Interviewer: The starting design is an antibody Fv against a glutaredoxin family protein from Gammaproteobacteria.

The target sequence is: MAAAALQLFSRRGCHLCEDFERALQAWLEVHAPGLALEVIDIDGDEDLRKRYNADVPLLMLGDRLVLQYFFESDRMAQVVRQHV

The starting design is: VH: EVQLQESGPSLVKPSQTLSLTCSVTGDSITRRLWSWIRKFPGNKLEYMGYIHSDGNTYYHPSLKSRISITRDTSKNQYYLQLNSVTTEDTATYYCARDRGDYWGQGTSVTVSS VL: DIVLTQSPATLSVTPGDSVSLSCRASQSVDLNLHWYQQKSHESPRLLIKYTDLLASGIPSRFSGSGSGTDFTLSINSVETEDFGMYFCQQLYGSTSTFGGGTKLEIK

Computed backbone of the complex, before any changes:
Amino acid sequence: MAAAALQLFSRRGCHLCEDFERALQAWLEVHAPGLALEVIDIDGDEDLRKRYNADVPLLMLGDRLVLQYFFESDRMAQVVRQHV
Amino acid sequence: EVQLQESGPSLVKPSQTLSLTCSVTGDSITRRLWSWIRKFPGNKLEYMGYIHSDGNTYYHPSLKSRISITRDTSKNQYYLQLNSVTTEDTATYYCARDRGDYWGQGTSVTVSS
Amino acid sequence: DIVLTQSPATLSVTPGDSVSLSCRASQSVDLNLHWYQQKSHESPRLLIKYTDLLASGIPSRFSGSGSGTDFTLSINSVETEDFGMYFCQQLYGSTSTFGGGTKLEIK
């Protein structure tokens, strides 16, 4: 089992980030419950804040950019099909 | 149905500031991401920058010293300011939702003395 | 910046022909490439997102393929309303960039 985990770069107080995380978690629960998700608060690390400042929410799988800003279930399905 | 409409001057003199407004209906600018994109003569498109739902901004590095994107959430409008323009800033300016899923009609701006 | 090179610059075709438009990236963008159509005196319209996902309301005669650095937009049986400019856009780099465009014109 590849330990490929989704990483959601996020910020507290970001409405878009909160909506994205909620949609993503709901989708994963139904369609890929075994796929791990790590939520990373970019404000907890100066390097992350500088790197990702206005880019959140940003969803990565390894070094692949999966989604940015908005959850899109068709793109998620595309990515999961390619990794499974 | 989301709609975006650009407004502002069509002629600006060199060294002046170009100021444009994007009026948004059918969606709230406090959600999503809101972009400015321009098309030069010859059909070259340049992504200028955006304002995020939380008010943070991103600017193209080549424009960073002279661009400002701001918003007024009570009017559901966001704005482009481009300082110290030259004739090379002559273009059609578009506002766009996200990074291009809906575009405004575009407004033609000529920089000329 | 990631440079996107579109070819050919112009395609002259008769309605009913099937065509392919190329977009090549200077470095890998994975699948983070979108296609737009811009007709005369109109704003761009999103056709294809993430290489091969058809945008809402776009006819199924449009399709996309590719990965990494080489991408193709295909139009099966061109219709008269399809003539215009086509642009690719990458969203992989921190600075999004566009290709120079392909003009699809009537022969």

With each chain numbered sequentially, how does it sit?

Designer: The heavy-chain loops cover target Y69 and F70 and the loop around target A54 and V56. The light-chain loops meet the strand carrying target R64 and L65, and the stretch from target E72 to Q78. All structures and outcomes here are computed predictions, not measurements.

Interviewer: Taking that as the reference, is heavy-chain T57Q likely to hurt the interaction?

Designer: No, it probably stays the same. This CDR-H2 threonine only grazes target A54, and glutamine finds no lasting partner, so little seems to be at stake. The reference stays.

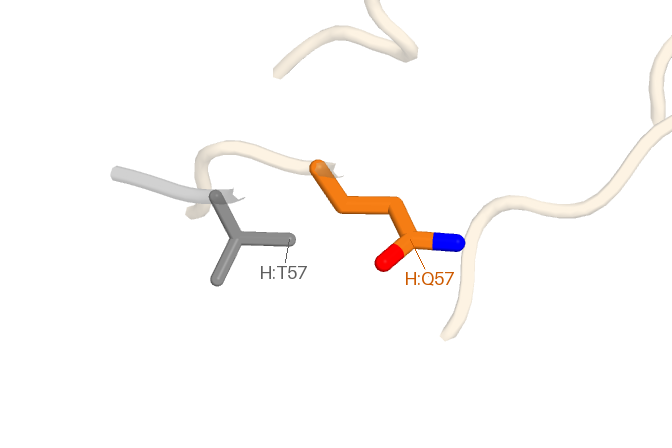
Heavy-chain T57Q, with old side chains gray, new ones orange and target residues blue in the close-ups, though none is near enough to draw here. These views use one predicted model apiece and draw its polar contacts as dashes; the text goes by what most predictions agree on, which may be fewer bonds.

Interviewer: Is heavy-chain L33Y and Y58L with light-chain N32S an upgrade?

Designer: No, it's a predicted downgrade, with no reliable pose. Heavy-chain L33 in CDR-H1 rests against target Y69 and F70, where tyrosine may be too bulky. Heavy-chain Y58 and light-chain N32 make only glancing contacts, but either could share the blame.

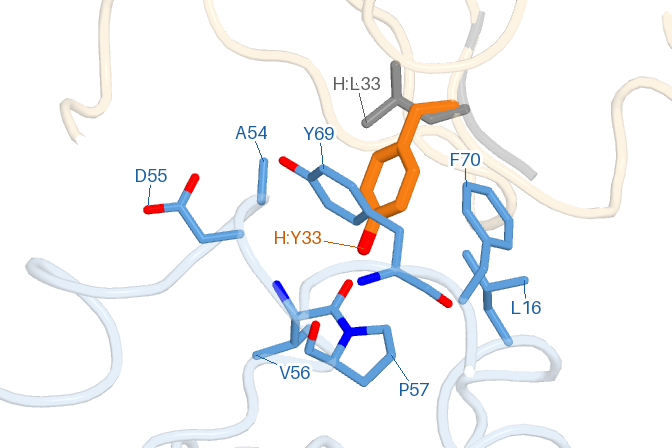
Heavy-chain L33Y overlaid on the reference pose, near target Y69 and F70.

Interviewer: Does binding improve with heavy-chain D54L plus light-chain K49D and Y50R?

Designer: No, predicted binding declines sharply, and the pose is uncertain. Light-chain K49, a framework residue, forms salt bridges with target E72 and D74, which aspartate would presumably repel. Light-chain Y50 in CDR-L2 lies against target L67, E72 and R75, while heavy-chain D54 just brushes target R11. The charge reversal is a natural suspect, but it isn't isolated.

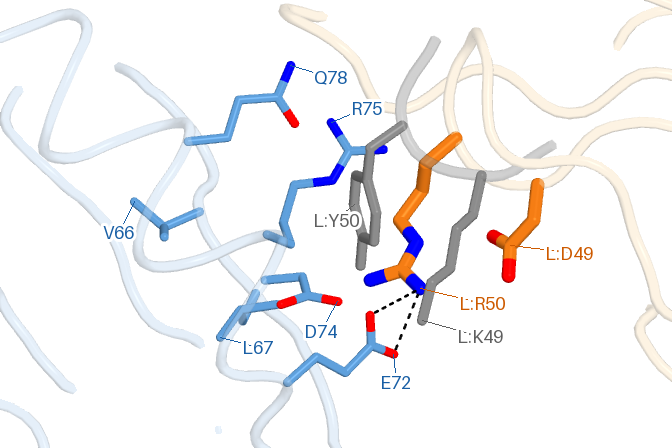
Light-chain Y50R and K49D near target E72, D74 and R75.

Interviewer: Are heavy-chain L33R, Y50I and Y58D likely to hurt?

Designer: Yes, they likely hurt badly, leaving no trustworthy pose. Heavy-chain Y50 in CDR-H2 hydrogen-bonds to target Y69 and the backbone of target A54, which isoleucine's side chain cannot do. Arginine also puts a charge where leucine meets the target's aromatic rings. Either change could matter, as could the peripheral aspartate.

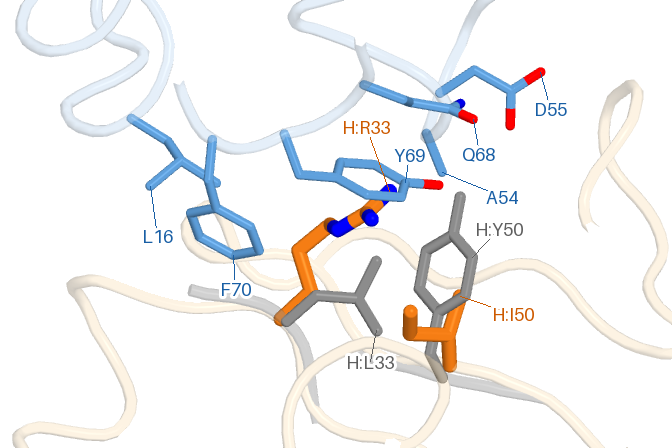
Heavy-chain L33R and Y50I overlaid on the reference pose, near target A54, Y69 and F70.

Interviewer: Would light-chain Y50V with Y92I be an upgrade?

Designer: No, a predicted downgrade, and its placement is unclear. Light-chain Y50 spreads across target L67, E72 and R75, and light-chain Y92 in CDR-L3 covers target L65. Smaller, branched side chains probably can't replace those broad rings, though I can't separate their effects.

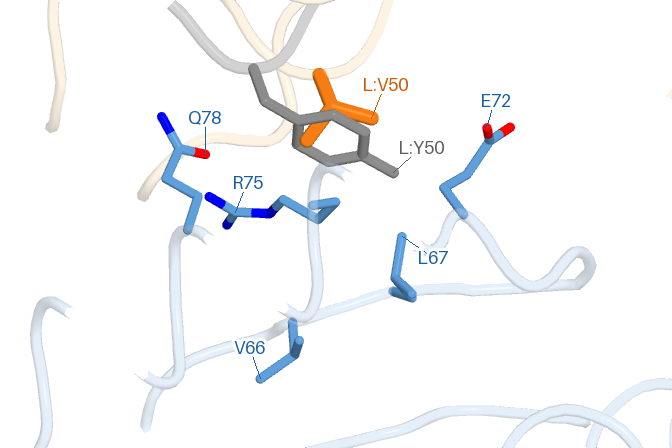
Light-chain Y50V near target L67, E72 and R75.

Interviewer: Does heavy-chain D54E improve on the reference?

Designer: Yes, predicted binding improves. The CDR-H2 aspartate only skims target R11, whereas glutamate hydrogen-bonds to the backbone of target H15. The charge is unchanged, so the extra reach plausibly helps. This becomes the reference.

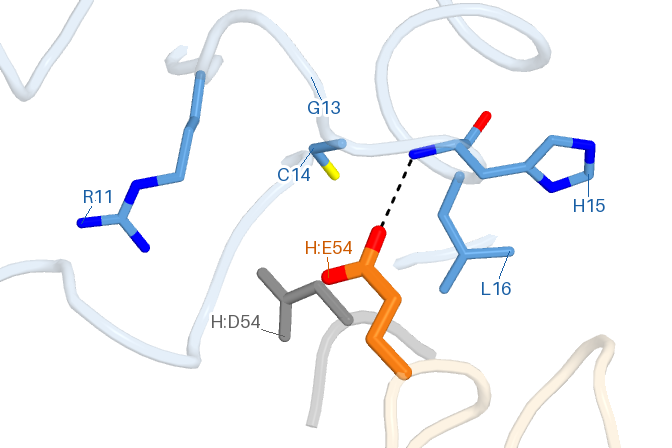
Heavy-chain D54E near target R11, H15 and L16.

Interviewer: Are heavy-chain E54Y and D98Y with light-chain L53D likely to hurt?

Designer: Yes, severely in the prediction, which settles on no clear pose. They replace the glutamate that reaches target H15 and enlarge a CDR-H3 residue already touching target F70. Light-chain L53 lies along target D74, R75 and Q78, so aspartate there sacrifices nonpolar surface and may be repelled by D74. Any of these could contribute.

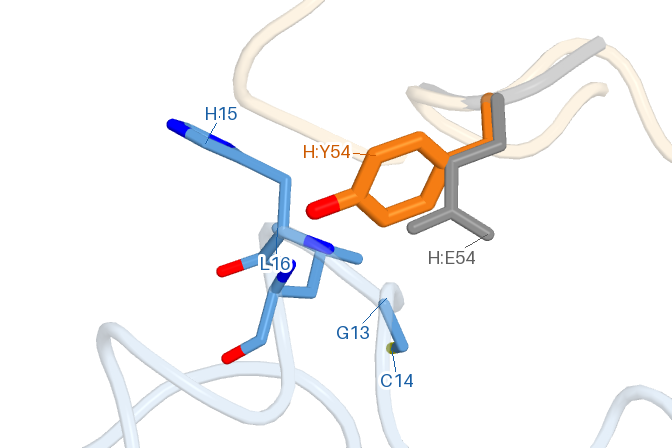
Heavy-chain E54Y overlaid on the reference pose, near target H15 and L16.

Interviewer: Is heavy-chain L33G with light-chain D52N an upgrade?

Designer: No, it's an expected downgrade, without a dependable pose. Glycine removes the side chain nestled against target Y69 and F70, possibly leaving a gap. Light-chain D52 hydrogen-bonds to target Q78. Asparagine could do that too, but its lost charge may still matter.

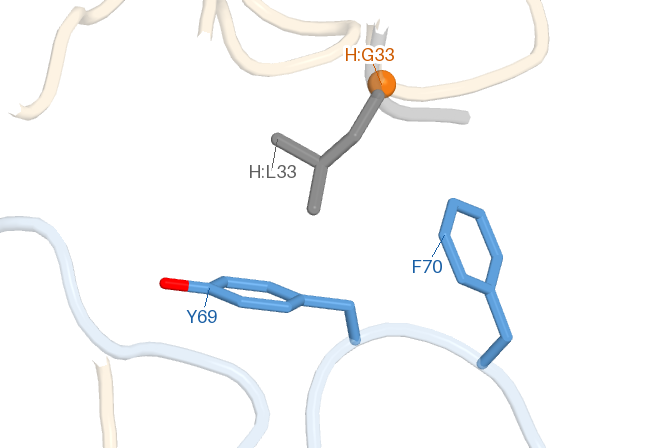
Heavy-chain L33G beside target Y69 and F70.

Interviewer: Does binding improve with heavy-chain H52F and light-chain Y50R?

Designer: No, modelled binding falls steeply and the arrangement is unresolved. Heavy-chain H52 sits against target L16 and Y69, and phenylalanine keeps a ring but loses its polar atoms. Light-chain Y50 now also hydrogen-bonds to target E72. Arginine would trade its ring for a positive charge beside target R75, which may be unfavorable, though it isn't tested alone.

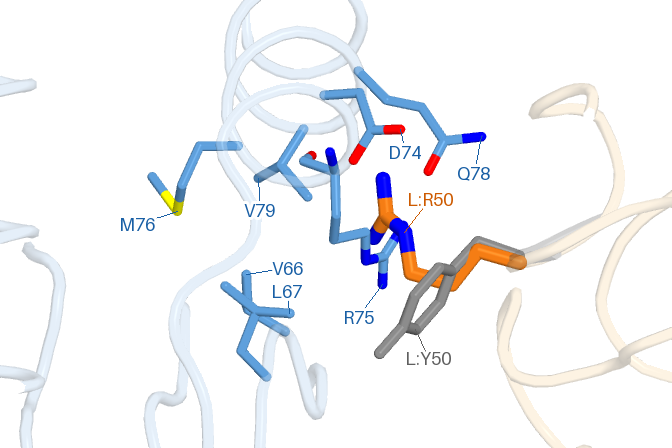
Light-chain Y50R overlaid on the reference pose, near target L67, R75 and Q78.

Interviewer: Are heavy-chain R32G and L33T with light-chain Y50V likely to hurt?

Designer: Yes, they likely hurt a great deal, and no convincing pose emerges. All of them shrink contacting side chains. Heavy-chain R32 and L33 cover target F70, while light-chain Y50 covers target E72 and R75. The combined loss of surface is a plausible cause.

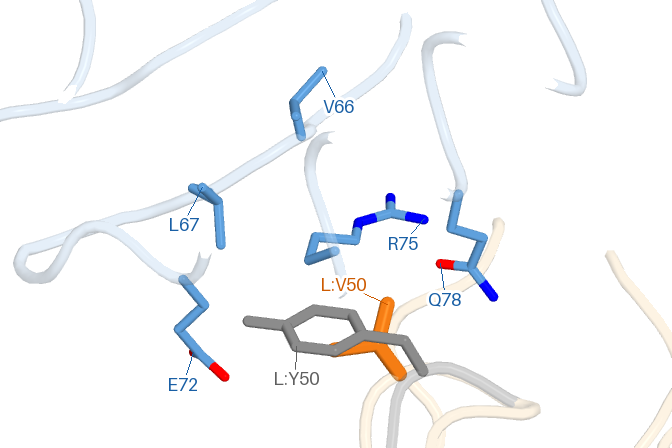
Light-chain Y50V overlaid on the reference pose, near target L67, E72 and R75.

Interviewer: Is heavy-chain R32K an upgrade?

Designer: No, it's a predicted sideways move. Lysine leans on target F70 as arginine does, suggesting that either long, positive side chain serves. Light-chain Y50 loses its packing against target E72 at no evident cost. The reference keeps arginine.

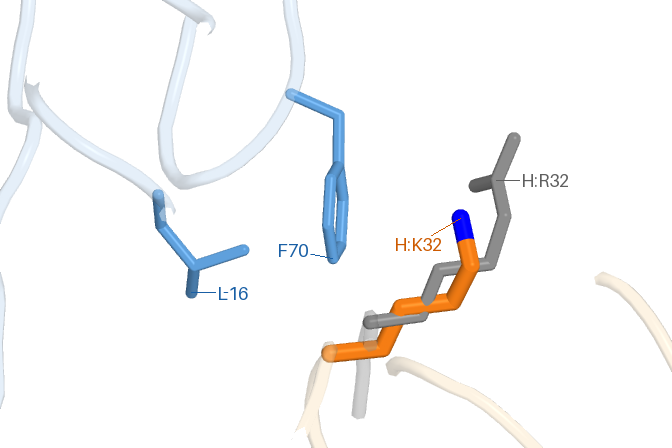
Heavy-chain R32K near target L16 and F70.

Interviewer: Does heavy-chain R32L with light-chain N32M and L53W improve binding?

Designer: No, predicted binding drops heavily, and the pose is in doubt. In this reference, light-chain N32 hydrogen-bonds to the backbone of target L65, a role methionine is poorly suited to. Tryptophan may crowd target D74, R75 and Q78, and leucine shortens the side chain reaching target F70. Their individual effects are unknown.

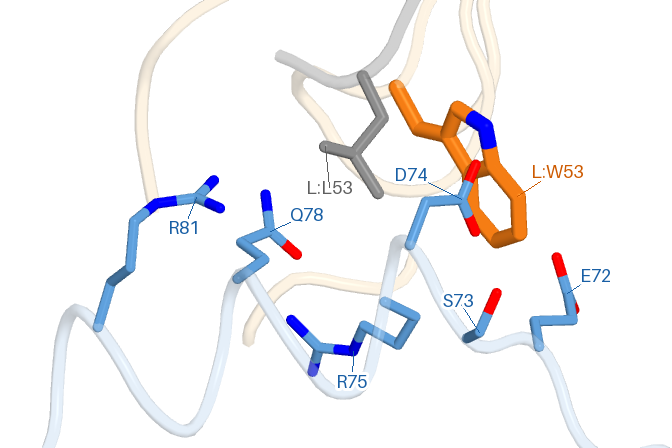
Light-chain L53W overlaid on the reference pose, near target D74, R75 and Q78.

Interviewer: Are heavy-chain Y50R, H52R and N56Y likely to hurt?

Designer: No, they should actually help. Heavy-chain R50 keeps tyrosine's hydrogen bond to target Y69 and adds a salt bridge to target D55. Heavy-chain R52 exchanges histidine's packing on target L16 and Y69 for contact with target A54 and hydrogen bonds to the A54 and V56 backbone. Long, positive donors seem to suit this acidic loop and its carbonyls. Heavy-chain Y56 grazes target A54, where asparagine has no steady contact, and heavy-chain E54 gains a bond to target L16's backbone. This is the new reference.

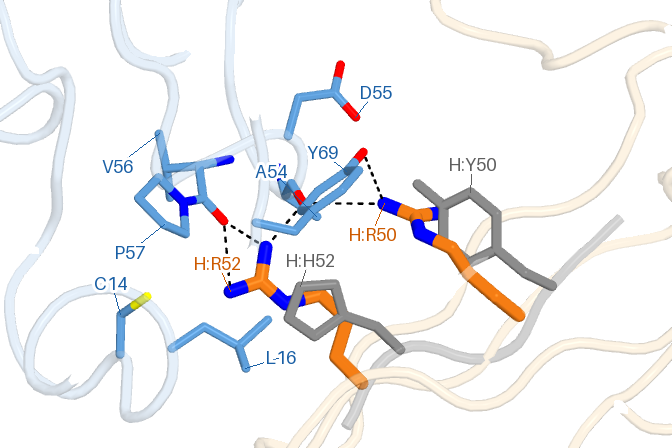
Heavy-chain H52R and Y50R near target A54, D55, V56 and Y69.

Interviewer: Is light-chain D30N an upgrade?

Designer: No, it's computed to be about level. The CDR-L1 aspartate forms salt bridges with target R64 and R75. Asparagine instead hydrogen-bonds to the backbone of target D63 and L65 and rests on L65. Light-chain N32 loses its own bond to target L65, and several heavy-chain contacts shift. The trades seem to cancel, and aspartate stays.

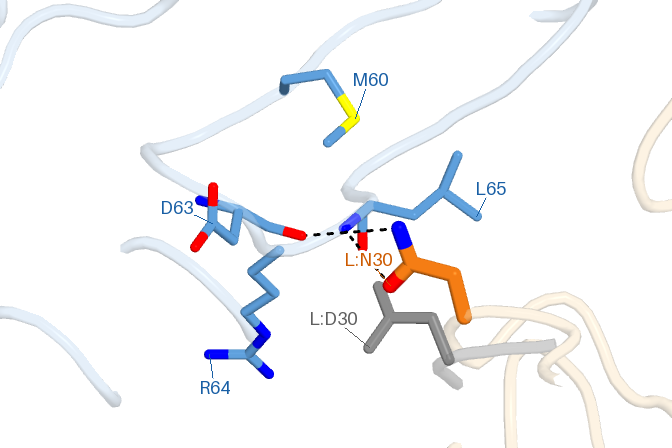
Light-chain D30N with the reference overlaid on the new pose, near target D63, R64 and L65.

Interviewer: Does binding improve with heavy-chain R50Y and R52H?

Designer: No, predicted binding declines. The restored tyrosine and histidine still contact target A54, V56, Y69 and L16 between them, but the salt bridge to target D55 disappears, as does light-chain D30's to target R75. Since heavy-chain Y56 is present in both designs, this supports the arginines as a pair without saying which matters more. They stay.

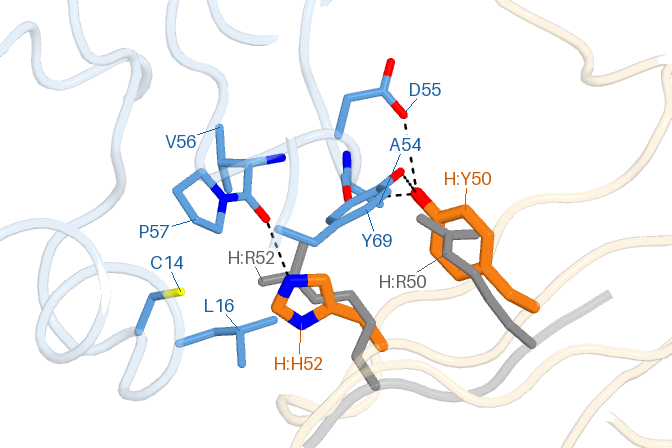
Heavy-chain R52H and R50Y near target A54, D55, V56 and Y69.

Interviewer: Is heavy-chain G55E with light-chain L31G likely to hurt?

Designer: No, it should help substantially, though the contacts don't explain why. Heavy-chain position 55 has no steady partner before or after. Light-chain L31 brushes target R64, R75, Q78 and Q82, and glycine brushes only R75. Heavy-chain R52 and Y56 settle against target L16 and A54 respectively, but heavy-chain E54 loses its backbone bonds, and light-chain D30 swaps its salt bridge to target R64 for packing. Glycine may let CDR-L1 sit more comfortably, but neither mutation is isolated. Both enter the reference.

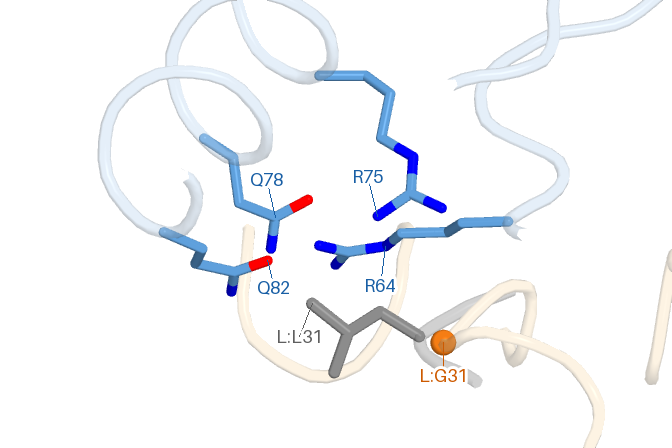
Light-chain L31G near target R64, R75, Q78 and Q82.

Interviewer: Is light-chain S94L an upgrade?

Designer: No, another sideways move in the prediction. The CDR-L3 serine hydrogen-bonds to target D55, while leucine simply lies against it. That bond appears replaceable, but serine stays.

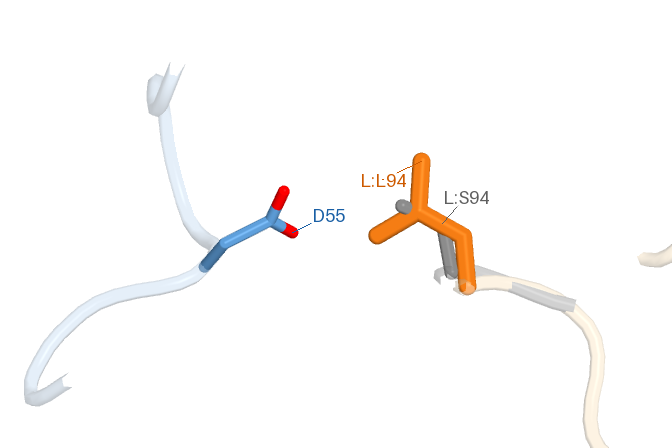
Light-chain S94L beside target D55.

Interviewer: Does light-chain G31R improve on the reference?

Designer: No, expected binding declines sharply, with no credible pose. Glycine only just meets target R75. Arginine would bring bulk and positive charge near target R64 and R75. Since leucine is accommodated here in earlier designs, repulsion may add to any crowding. Glycine stays.

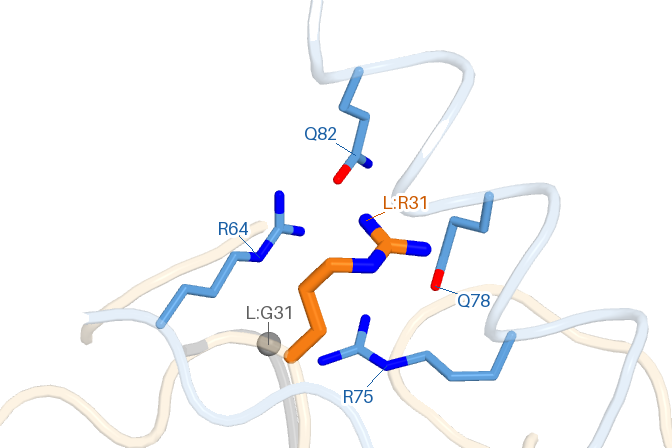
Light-chain G31R overlaid on the reference pose, near target R64, R75 and Q78.

Interviewer: Which design is best overall?

Designer: The one carrying heavy-chain Y50R, H52R, D54E, G55E and N56Y with light-chain L31G. Its predicted binding is far better than the starting design's, and its interface is modelled with confidence.

Its sequence is: VH: EVQLQESGPSLVKPSQTLSLTCSVTGDSITRRLWSWIRKFPGNKLEYMGRIRSEEYTYYHPSLKSRISITRDTSKNQYYLQLNSVTTEDTATYYCARDRGDYWGQGTSVTVSS VL: DIVLTQSPATLSVTPGDSVSLSCRASQSVDGNLHWYQQKSHESPRLLIKYTDLLASGIPSRFSGSGSGTDFTLSINSVETEDFGMYFCQQLYGSTSTFGGGTKLEIK

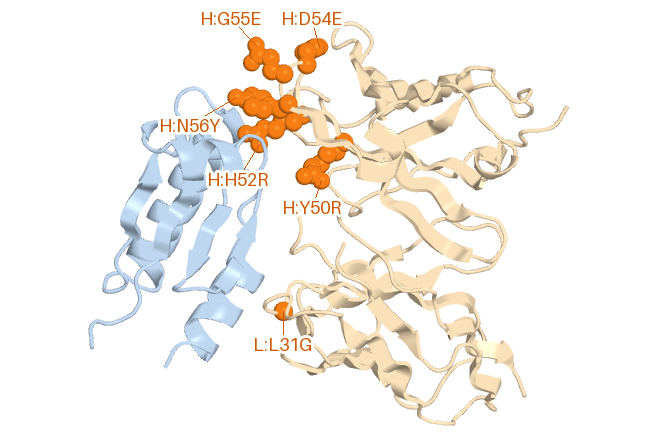
The final complex, with the target pale blue, the binder pale orange and side chains that differ from the start as orange spheres.

Interviewer: What does this target want from a binder?

Designer: The predictions favor long, positive donors at heavy-chain 50 and 52, facing target D55 and the A54 and V56 backbone. Beside them, heavy-chain Y56 rests on target A54 and hydrogen-bonds to target R11. Glutamate is favored over aspartate at heavy-chain 54, although its backbone bonds don't persist. Target Y69 and F70 are covered by heavy-chain L33, D98 and R99, with arginine or lysine at heavy-chain 32.

On the light-chain side, they favor keeping K49 against target E72 and D74, the Y50 ring and nonpolar L53 along the helix around target R75, and D52 bonded to target Q78. Polar light-chain residues at 30 and 32 engage the strand at target L65, which light-chain Y92 covers. Light-chain 30 also accepts asparagine, and light-chain 94 accepts leucine.

The clearest thing to avoid is arginine at light-chain 31, where the best design has glycine. Designs that replace heavy-chain L33 or light-chain K49, Y50 or L53 also fare poorly in the predictions, though always alongside other mutations, so those warnings are less certain.